# Mutants of a nanobody designed against a BrnT family toxin

The target is a bacterial BrnT family toxin.

Target sequence: MEIEFDPAKDATNFAKHGVSLQAANVFDWDTAFEREDDRFDYGEIRIVALGLIGDHVHVLVFTEGSHDDAIRAISLRPAEKHEVRFYYGQV

Starting nanobody, numbered sequentially along the chain: ELQLVESGGGLVQAGGSLTVSCAASGFFRFMAATGWSRQAPGKERELVAMIRRSGITKYADTVEGRFTISRDNAKNTLYLQMNSLKPEDTAMYYCVASRRGIRNVYVENIDYWGQGTQVTVSG

The two are predicted to dock like this:
């Protein structure tokens, strides 16, 4: 699976969260929890995923990429305490 | 909401082949894991085959090497090709989808279930 992102969005995400969108390439999809982000009408489907990068739970927001084997990363940040608790409680 | 509709079930002789299909609603391609579960008469439901968004697959030991799961994202359709069928494969086959990654999917935590399609293997 290919991870796509806008370089301008990556720069903004890094400035805001201290994490590059490139880190989505090592996101652990096999143990993640995912839900549709329906807070707004974005004009596209967006998914919020809770999952591990290394030992730390992160929140990745993504949408479909340019082809079937791609996703486009929109934002990536460390999870907050309540999100970490949710992640480990879903087992 | 996600809607899953199975088709293609039927009666087949032991050693034969059958493909079942699952037609799905619009956000099916965003599910973390999708696949097939089955329930034989008088038995509990069990996972048969799962495929994650990236195309990595996982099979129950009892069907590995005989069954192939595949997905056509353009058609929002999931397939299960069943070869070398045995009488013990007789079951209701359900299309399933999960918000959880493939390692954390168990029959007890499936988020979405279809209505099922019957597969009967005689002989």
């Amino acid at each position: 699976m290919e991870i796509e992102f806008d370089p301008a969005k990556d720069a903004t995400n890094f400035a805001k969260h201290g994490v590059s969108l490139q880190a989505a390439n090592v996101f652990d999809w096999d143990t993640a929890f995912e839900r549709e982000d329906d807070r707004f009408d974005y004009g596209e489907i967006r998914i919020v995923a809770l999952g591990l990068i290394g030992d730390h739970v992160h929140v990745l927001v993504f949408t479909e990429g340019s082809h079937d084997d791609a996703i486009r990363a929109i934002s990536l940040r460390p999870a907050e305490k309540h999100e970490v608790r949710f992640y480990y409680g879903q087992v | 909401e996600l809607q899953l509709v199975e088709s293609g079930g039927g009666l087949v002789q032991a050693g034969g082949s059958l493909t079942v299909s699952c037609a799905a609603s619009g956000f099916f391609r965003f599910m973390a894991a999708t696949g097939w579960s089955r329930q034989a008469p008088g038995k509990e439901r069990e996972l048969v085959a799962m495929i994650r968004r990236s195309g990595i697959t996982k099979y129950a030991d009892t069907v590995e090497g005989r069954f192939t799961i595949s997905r056509d994202n353009a058609k929002n359709t999931l397939y299960l090709q069943m070869n070398s069928l045995k009488p013990e494969d007789t079951a209701m086959y359900y299309c399933v989808a999960s918000r959880r990654g493939i390692r954390n999917v168990y029959v007890e935590n499936i988020d979405y279930w279809g209505q099922g399609t019957q597969v009967t293997v005689s002989g």

All structures and binding outcomes described here are computed, and none has been measured.

(1) F30A, in the nanobody's CDR1, is predicted to weaken binding greatly. In the starting design the phenylalanine lies against target I45, I47 and E64, whereas the mutant cannot be placed reliably on the toxin. A methyl group is probably too small to cover the isoleucines as the ring does. The starting design remains the incumbent, the best so far and the parent of the next mutant.

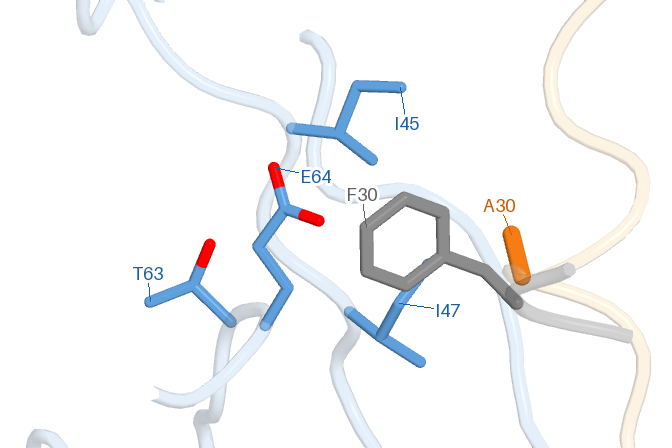
F30A overlaid on the earlier pose near target I45, I47, T63 and E64, with the old side chain gray, the new one orange and target residues blue. Here and below, any dashes link polar atoms that lie close in one sampled model; the text counts only contacts that most of the models share.

(2) Y106R, in CDR3, is predicted to strengthen binding. Neither the tyrosine nor the arginine makes a persistent contact with the toxin, so the contacts do not explain the gain. Extra positive charge might suit this acidic target at a distance, but that is conjecture. This mutant becomes the incumbent, and Y106R is carried forward.

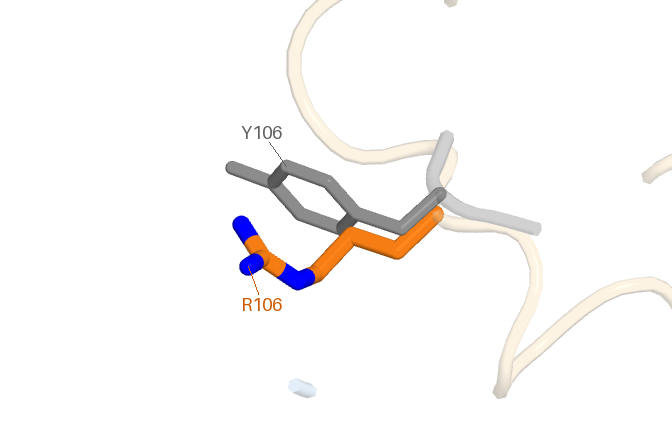
Y106R, with no target residue near enough to be drawn.

(3) With R100S, also in CDR3, predicted binding weakens sharply. The incumbent's arginine rests on target F33 and hydrogen-bonds to the backbone of target Q90; with serine, no dependable binding mode emerges. Serine can donate a hydrogen bond too, but it presumably lacks the length to cover the ring and reach that backbone. The nanobody keeps R100.

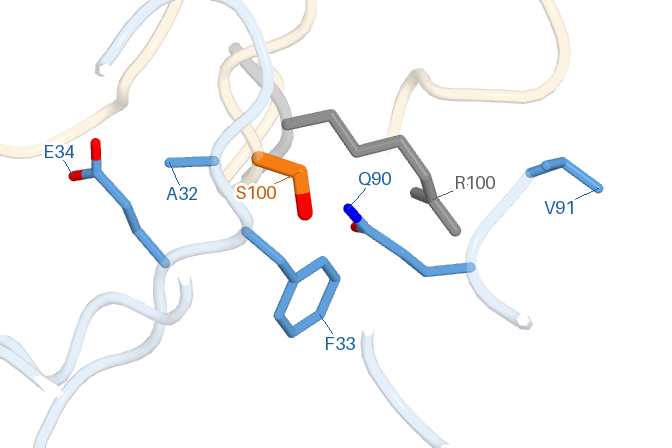
R100S superimposed on the earlier pose, beside target A32, F33, E34, Q90 and V91.

(4) A32R/R103I is predicted to weaken binding severely, and neither mutation is kept. In the incumbent, CDR1 residue A32 sits against target E34, while CDR3 residue R103 lies along target D30 and T31 and pairs its backbone with that of D30. The mutant's placement is uncertain. Crowding by the new arginine and loss of the old one are both plausible causes, and this mutant cannot separate them.

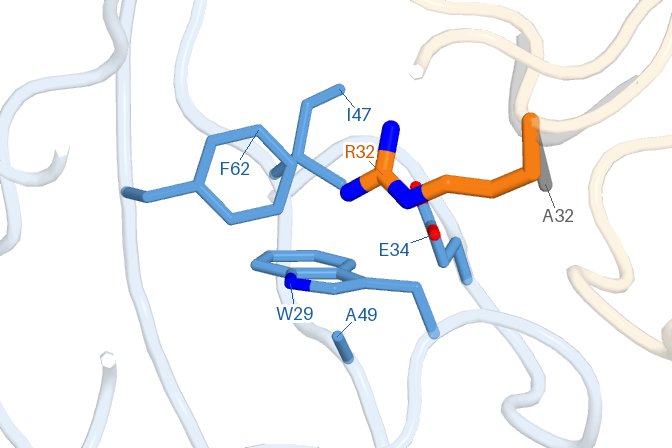
A32R laid onto the earlier pose, among target W29, E34, I47, A49 and F62.

(5) R29K, in CDR1, leaves predicted binding essentially unchanged. Lysine forms a salt bridge with target E64 just as arginine does, which suggests that a positive charge on a flexible arm is enough here, whatever the shape of its tip. The incumbent stays, with R29.

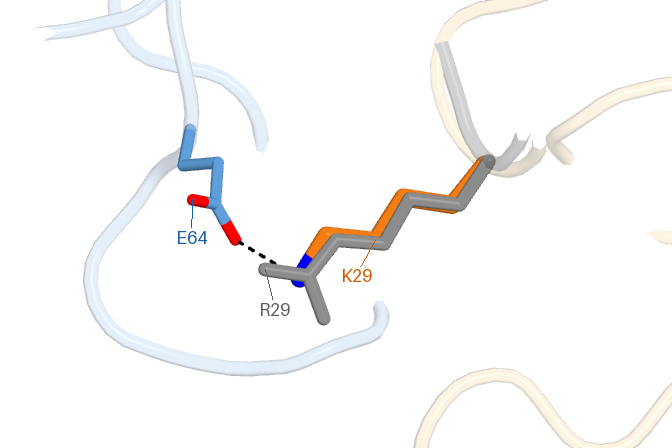
R29K next to target E64.

(6) R100L is expected to weaken binding substantially. Where the arginine meets target F33 and the backbone of Q90, leucine leaves the nanobody without a well-defined position. Leucine could in principle pack against a phenyl ring, so hydrophobic character alone seems insufficient, and reach, charge or hydrogen bonding probably matters too. The mutation is dropped.

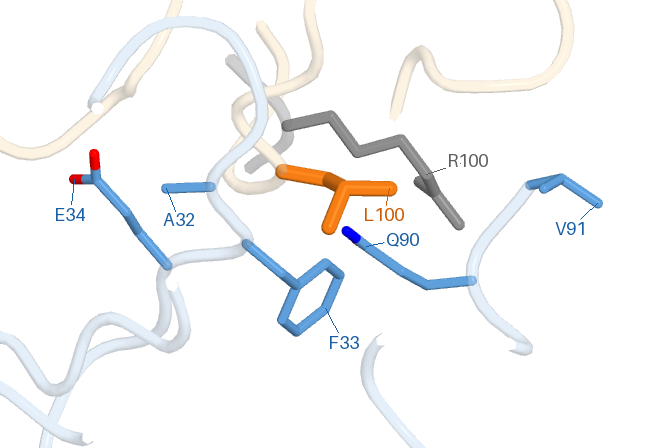
R100L placed on the earlier pose, with target A32, F33, E34, Q90 and V91.

(7) For G101H, in CDR3, the prediction is much weaker binding. The glycine makes a main-chain hydrogen bond with the backbone of target A32, and the histidine mutant has no trustworthy pose. Backbone pairing draws two chains close together, likely leaving little room for an imidazole ring. Glycine may also allow a loop conformation that other residues resist. It stays in place.

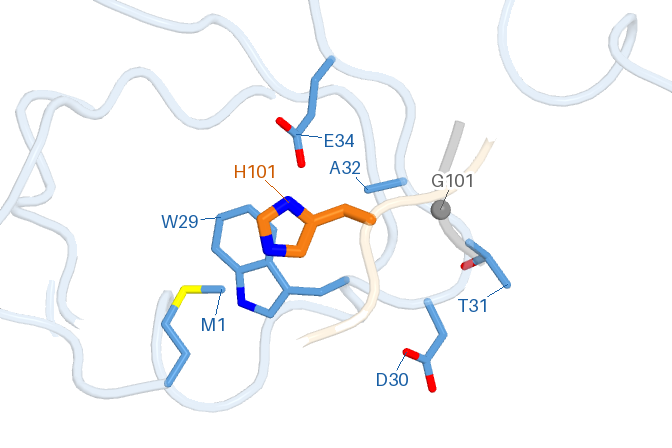
G101H among target M1, W29, D30, T31, A32 and E34.

(8) F28L/R52N is predicted to strengthen binding. Nanobody position 28, in CDR1, has no lasting contact with the toxin before or after. In CDR2, the salt bridge from R52 to target D30 becomes a hydrogen bond from N52, and neighbouring R53 loses its packing against target W29. These contacts offer no obvious explanation: a compact amide may fit better beside the aspartate, or leucine may help CDR1 indirectly. Neither mutation can take the credit alone, and both join Y106R in the new incumbent.

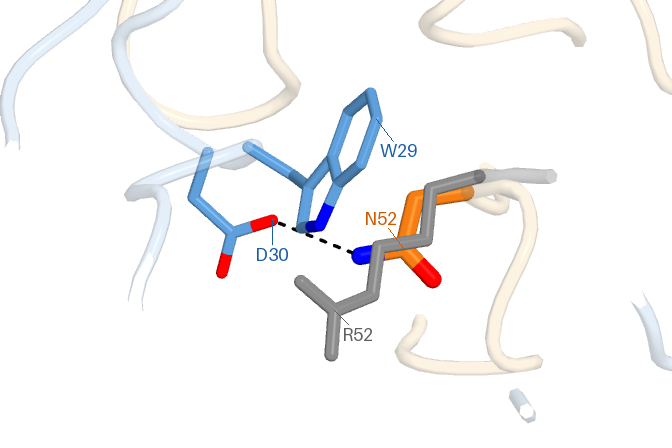
R52N beside target W29 and D30.

(9) R100L, now made on this new incumbent, is again predicted to weaken binding greatly. Here the arginine lies on target F33 and hydrogen-bonds to Q90, while the leucine mutant once more lacks a reliable pose. The mutations in the other loops apparently do not relieve the dependence on R100, which is retained.

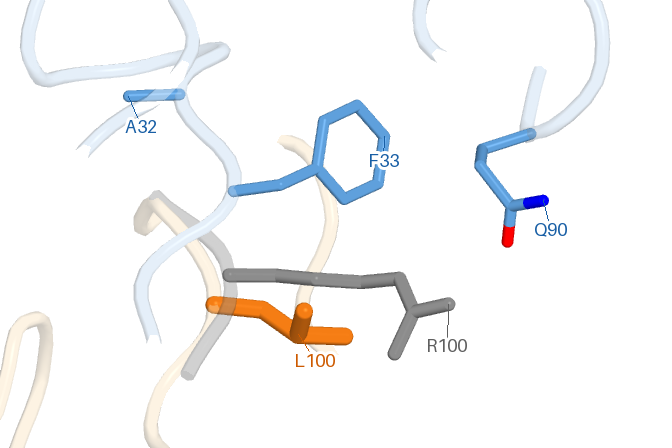
R100L with target A32, F33 and Q90.

(10) The CDR3 pair R99L/R100Q markedly weakens predicted binding. Nanobody R99 packs against target F33 and E34 and pairs with the E34 backbone; L99 touches target E34 and R35 and loses that pairing. Nanobody Q100 still meets target F33, but its hydrogen bond goes to the E34 backbone instead of Q90. Elsewhere, nanobody F30 gains contact with target F62 and nanobody N104 with target F33, while nanobody A32 leaves target E34. The interface seems to rearrange without making up for what is lost, though the blame cannot be divided between the mutations. Both are discarded.

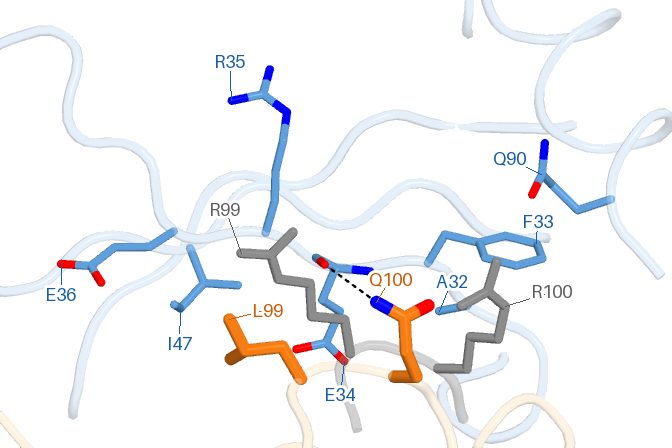
R99L/R100Q along target residues A32 to E36, with I47 and Q90.

(11) N104G, in CDR3, is predicted to weaken binding. The asparagine hydrogen-bonds to the backbone of target T31 and nestles against T31 and V91, whereas glycine only grazes target D30. Removing the amide probably costs the loop an anchor, and added flexibility may contribute. The incumbent is unchanged.

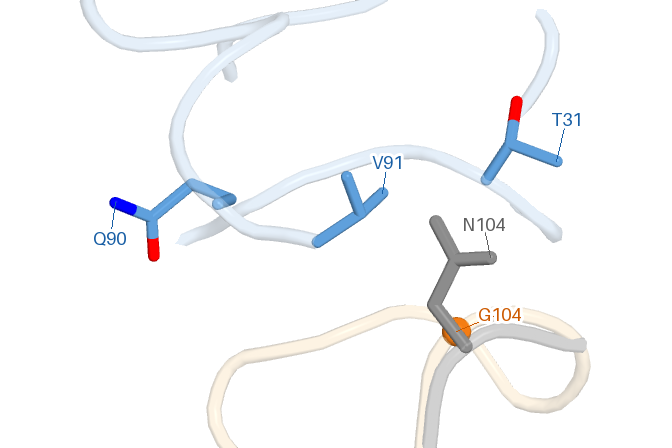
N104G near target T31, Q90 and V91.

(12) Modelled binding becomes far weaker with R53A, in CDR2. The arginine both packs against target M1 and F62 and forms a salt bridge with target E34; alanine keeps only the M1 contact. Nanobody F30 also comes away from target I45. New contacts, from nanobody F27 to target E36 and from nanobody R100 to the backbone of target Q90, evidently do not compensate. This site appears to reward length combined with positive charge, and R53 stays.

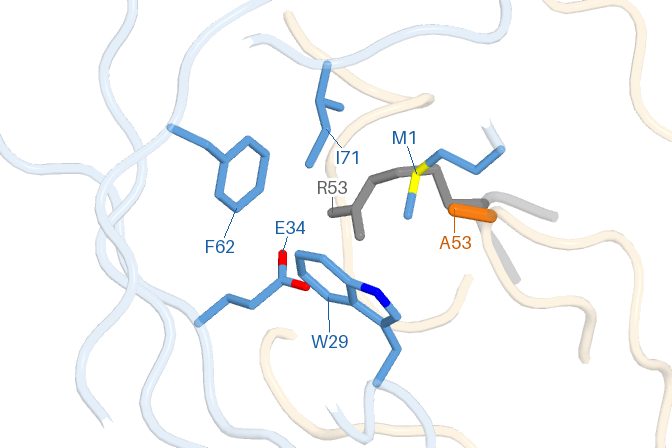
R53A among target M1, W29, E34, F62 and I71.

(13) R99H/I102V, both in CDR3, is predicted to weaken binding strongly. Nanobody H99 preserves the arginine's packing on target F33 and E34 and its backbone pairing, and even adds a hydrogen bond to the E34 backbone. Nanobody V102 keeps the main-chain bond to target D30 but loses the isoleucine's packing there. Such modest changes hardly explain so large a drop. Lost charge at 99 or lost bulk at 102 could be responsible, and neither mutation is carried forward.

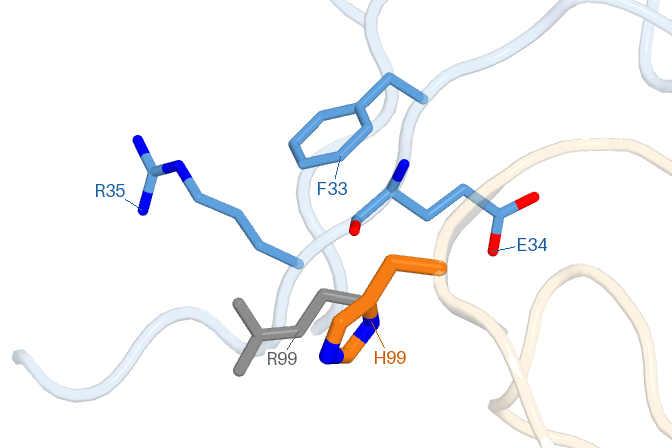
R99H against target F33, E34 and R35.

(14) R100Y/R103H is expected to weaken binding drastically. In the incumbent, R100 engages target F33 and Q90, and R103 forms a salt bridge with target D28 in addition to its contacts with D30 and T31. With rings at both positions, the nanobody has no convincing placement. Losing two flexible cations beside an acidic surface is a likely cause, although their shares are unknown. The incumbent stands.

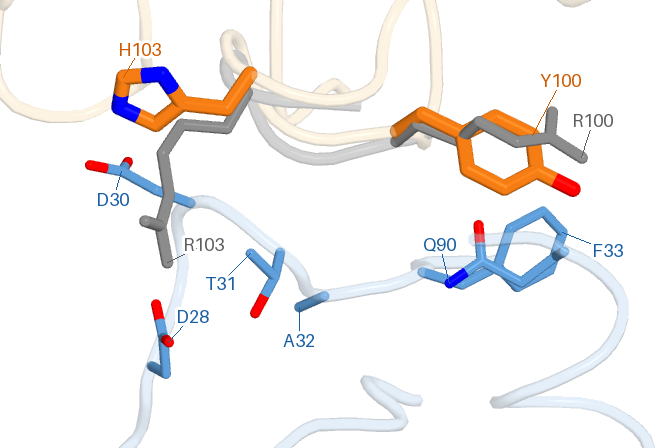
R100Y/R103H overlaid on the earlier pose, with target D28, D30, T31, A32, F33 and Q90.

(15) N104H gives a large predicted weakening of binding. Histidine still lies against target T31 and V91, but the asparagine's hydrogen bond to the T31 backbone disappears. The loss comes despite new packing of nanobody R29 on target E64 and a hydrogen bond from framework residue N73 to the backbone of target D68. Since glycine and histidine both forfeit the T31 bond, a well-placed amide seems to matter more than simply filling the space. N104 is kept.

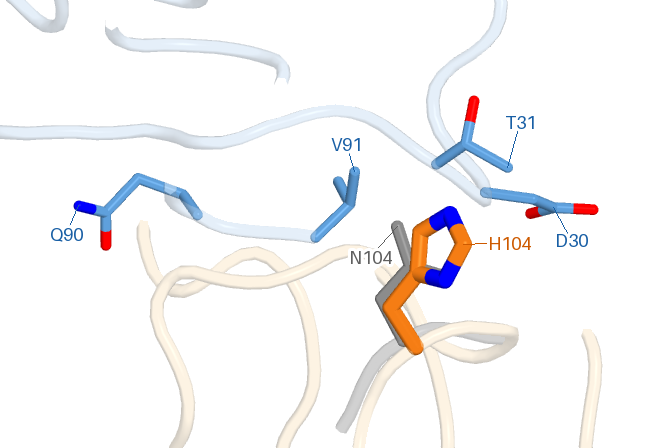
N104H beside target D30, T31, Q90 and V91.

(16) R100E is predicted to weaken binding greatly and is rejected. The arginine's contacts with target F33 and Q90 give way to an ill-defined complex. A carboxylate may be repelled by the acidic toxin, but neutral serine and leucine also fare badly here. The common factor is more likely the loss of arginine's long, charged, hydrogen-bonding side chain.

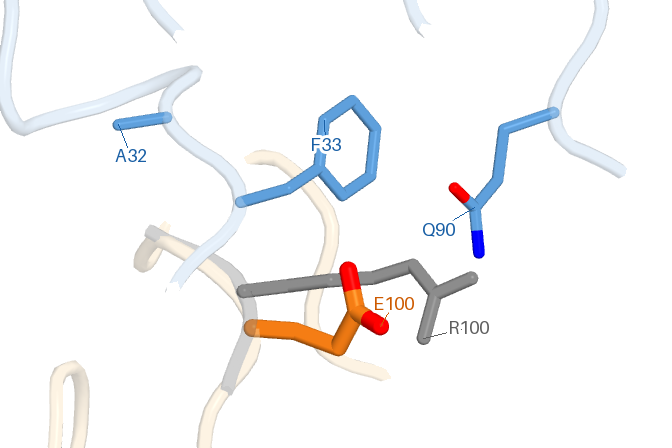
R100E near target A32, F33 and Q90.

(17) S54G, in CDR2, makes no appreciable difference to predicted binding. Serine and glycine each merely brush target M1, so the hydroxyl seems to contribute little in this setting. The incumbent keeps S54.

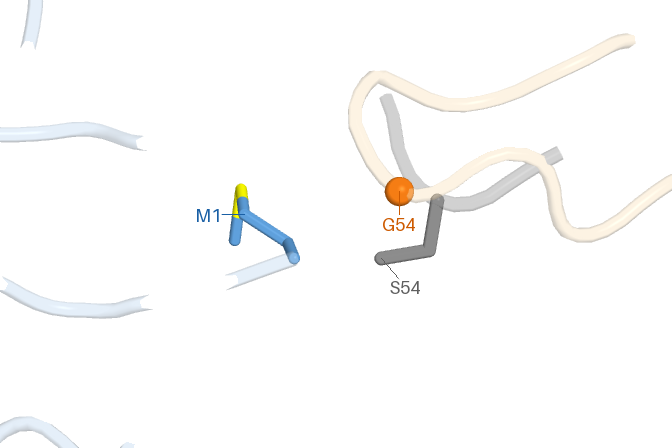
S54G next to target M1.

(18) With R103Y, binding is predicted to weaken considerably. Tyrosine preserves the backbone pairing and packing with target D30, but gives up the arginine's salt bridge to target D28 and its contact with T31. Nanobody R100 gains a hydrogen bond to the backbone of target Q90, without rescuing the mutant. This single mutation suggests that the charge and reach of R103 matter in their own right, consistent with both double mutants that replace it. The arginine remains.

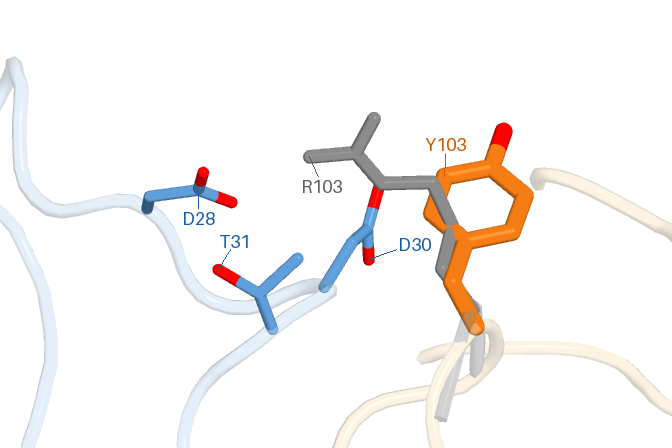
R103Y alongside target D28, D30 and T31.

(19) I56S, in CDR2, is predicted to strengthen binding. Isoleucine makes only glancing contact with target D30, whereas serine hydrogen-bonds to it. The loop also engages target W29: nanobody N52 bonds to its backbone, and nanobody R53 and S54 pack against it. A small hydroxyl side chain is a natural partner for a carboxylate, and it probably lets CDR2 settle closer. This mutant becomes the incumbent.

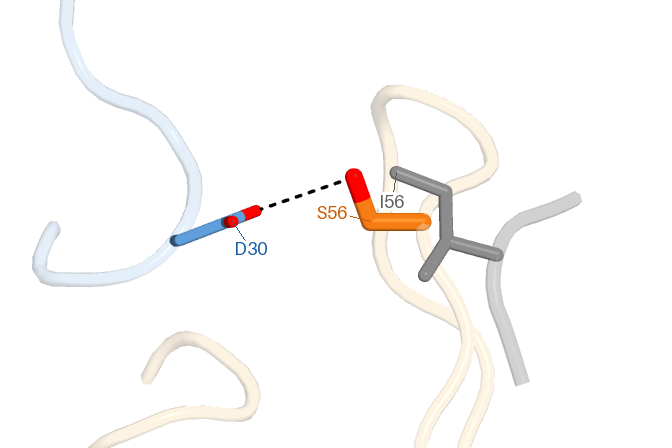
I56S beside target D30.

The best design overall is F28L/R52N/I56S/Y106R. It is predicted to bind far more strongly than the starting nanobody, and its interface is modelled with confidence.

Final sequence: ELQLVESGGGLVQAGGSLTVSCAASGFLRFMAATGWSRQAPGKERELVAMINRSGSTKYADTVEGRFTISRDNAKNTLYLQMNSLKPEDTAMYYCVASRRGIRNVRVENIDYWGQGTQVTVSG

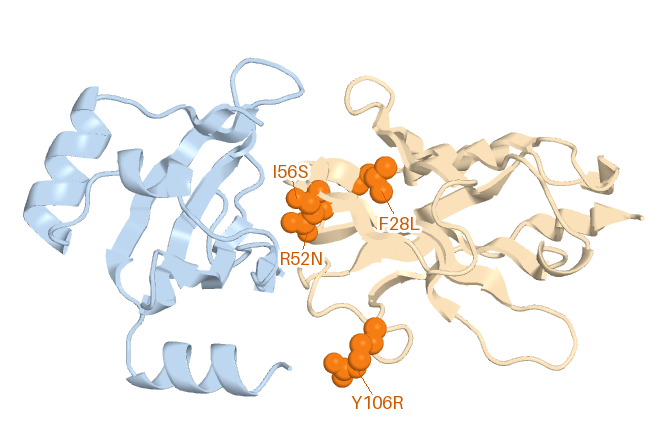
The whole final complex, with the target pale blue, the nanobody pale orange and the side chains of F28L/R52N/I56S/Y106R as orange spheres.

Against this toxin, the predictions favor a CDR3 that pairs backbone to backbone with the stretch from target D30 to E34, through nanobody R99, G101, I102 and R103. They favor arginine at 100, reaching target F33 and Q90, glycine at 101, arginine at 103 near the target's aspartates, and asparagine at 104 for the backbone of target T31. Keeping nanobody R99 and I102 is prudent, although the evidence comes only from double mutants.

In CDR1, the preference is for a large hydrophobic side chain at 30, covering target I45 and I47, while arginine or lysine serves at 29 opposite target E64. In CDR2, it is for R53, which combines packing with a salt bridge to target E34, and for small polar residues facing target D30. Serine at 56 has direct support, whereas asparagine at 52 is tested only together with leucine at 28. Arginine at nanobody position 106 is also favored, for reasons the contacts leave open.

The predictions argue against trimming nanobody F30 or R53 to alanine, adding bulk at G101, removing the amide at N104, or exchanging the contacting CDR3 arginines for neutral or acidic residues. Extra contacts elsewhere are no assurance that such a loss has been repaid.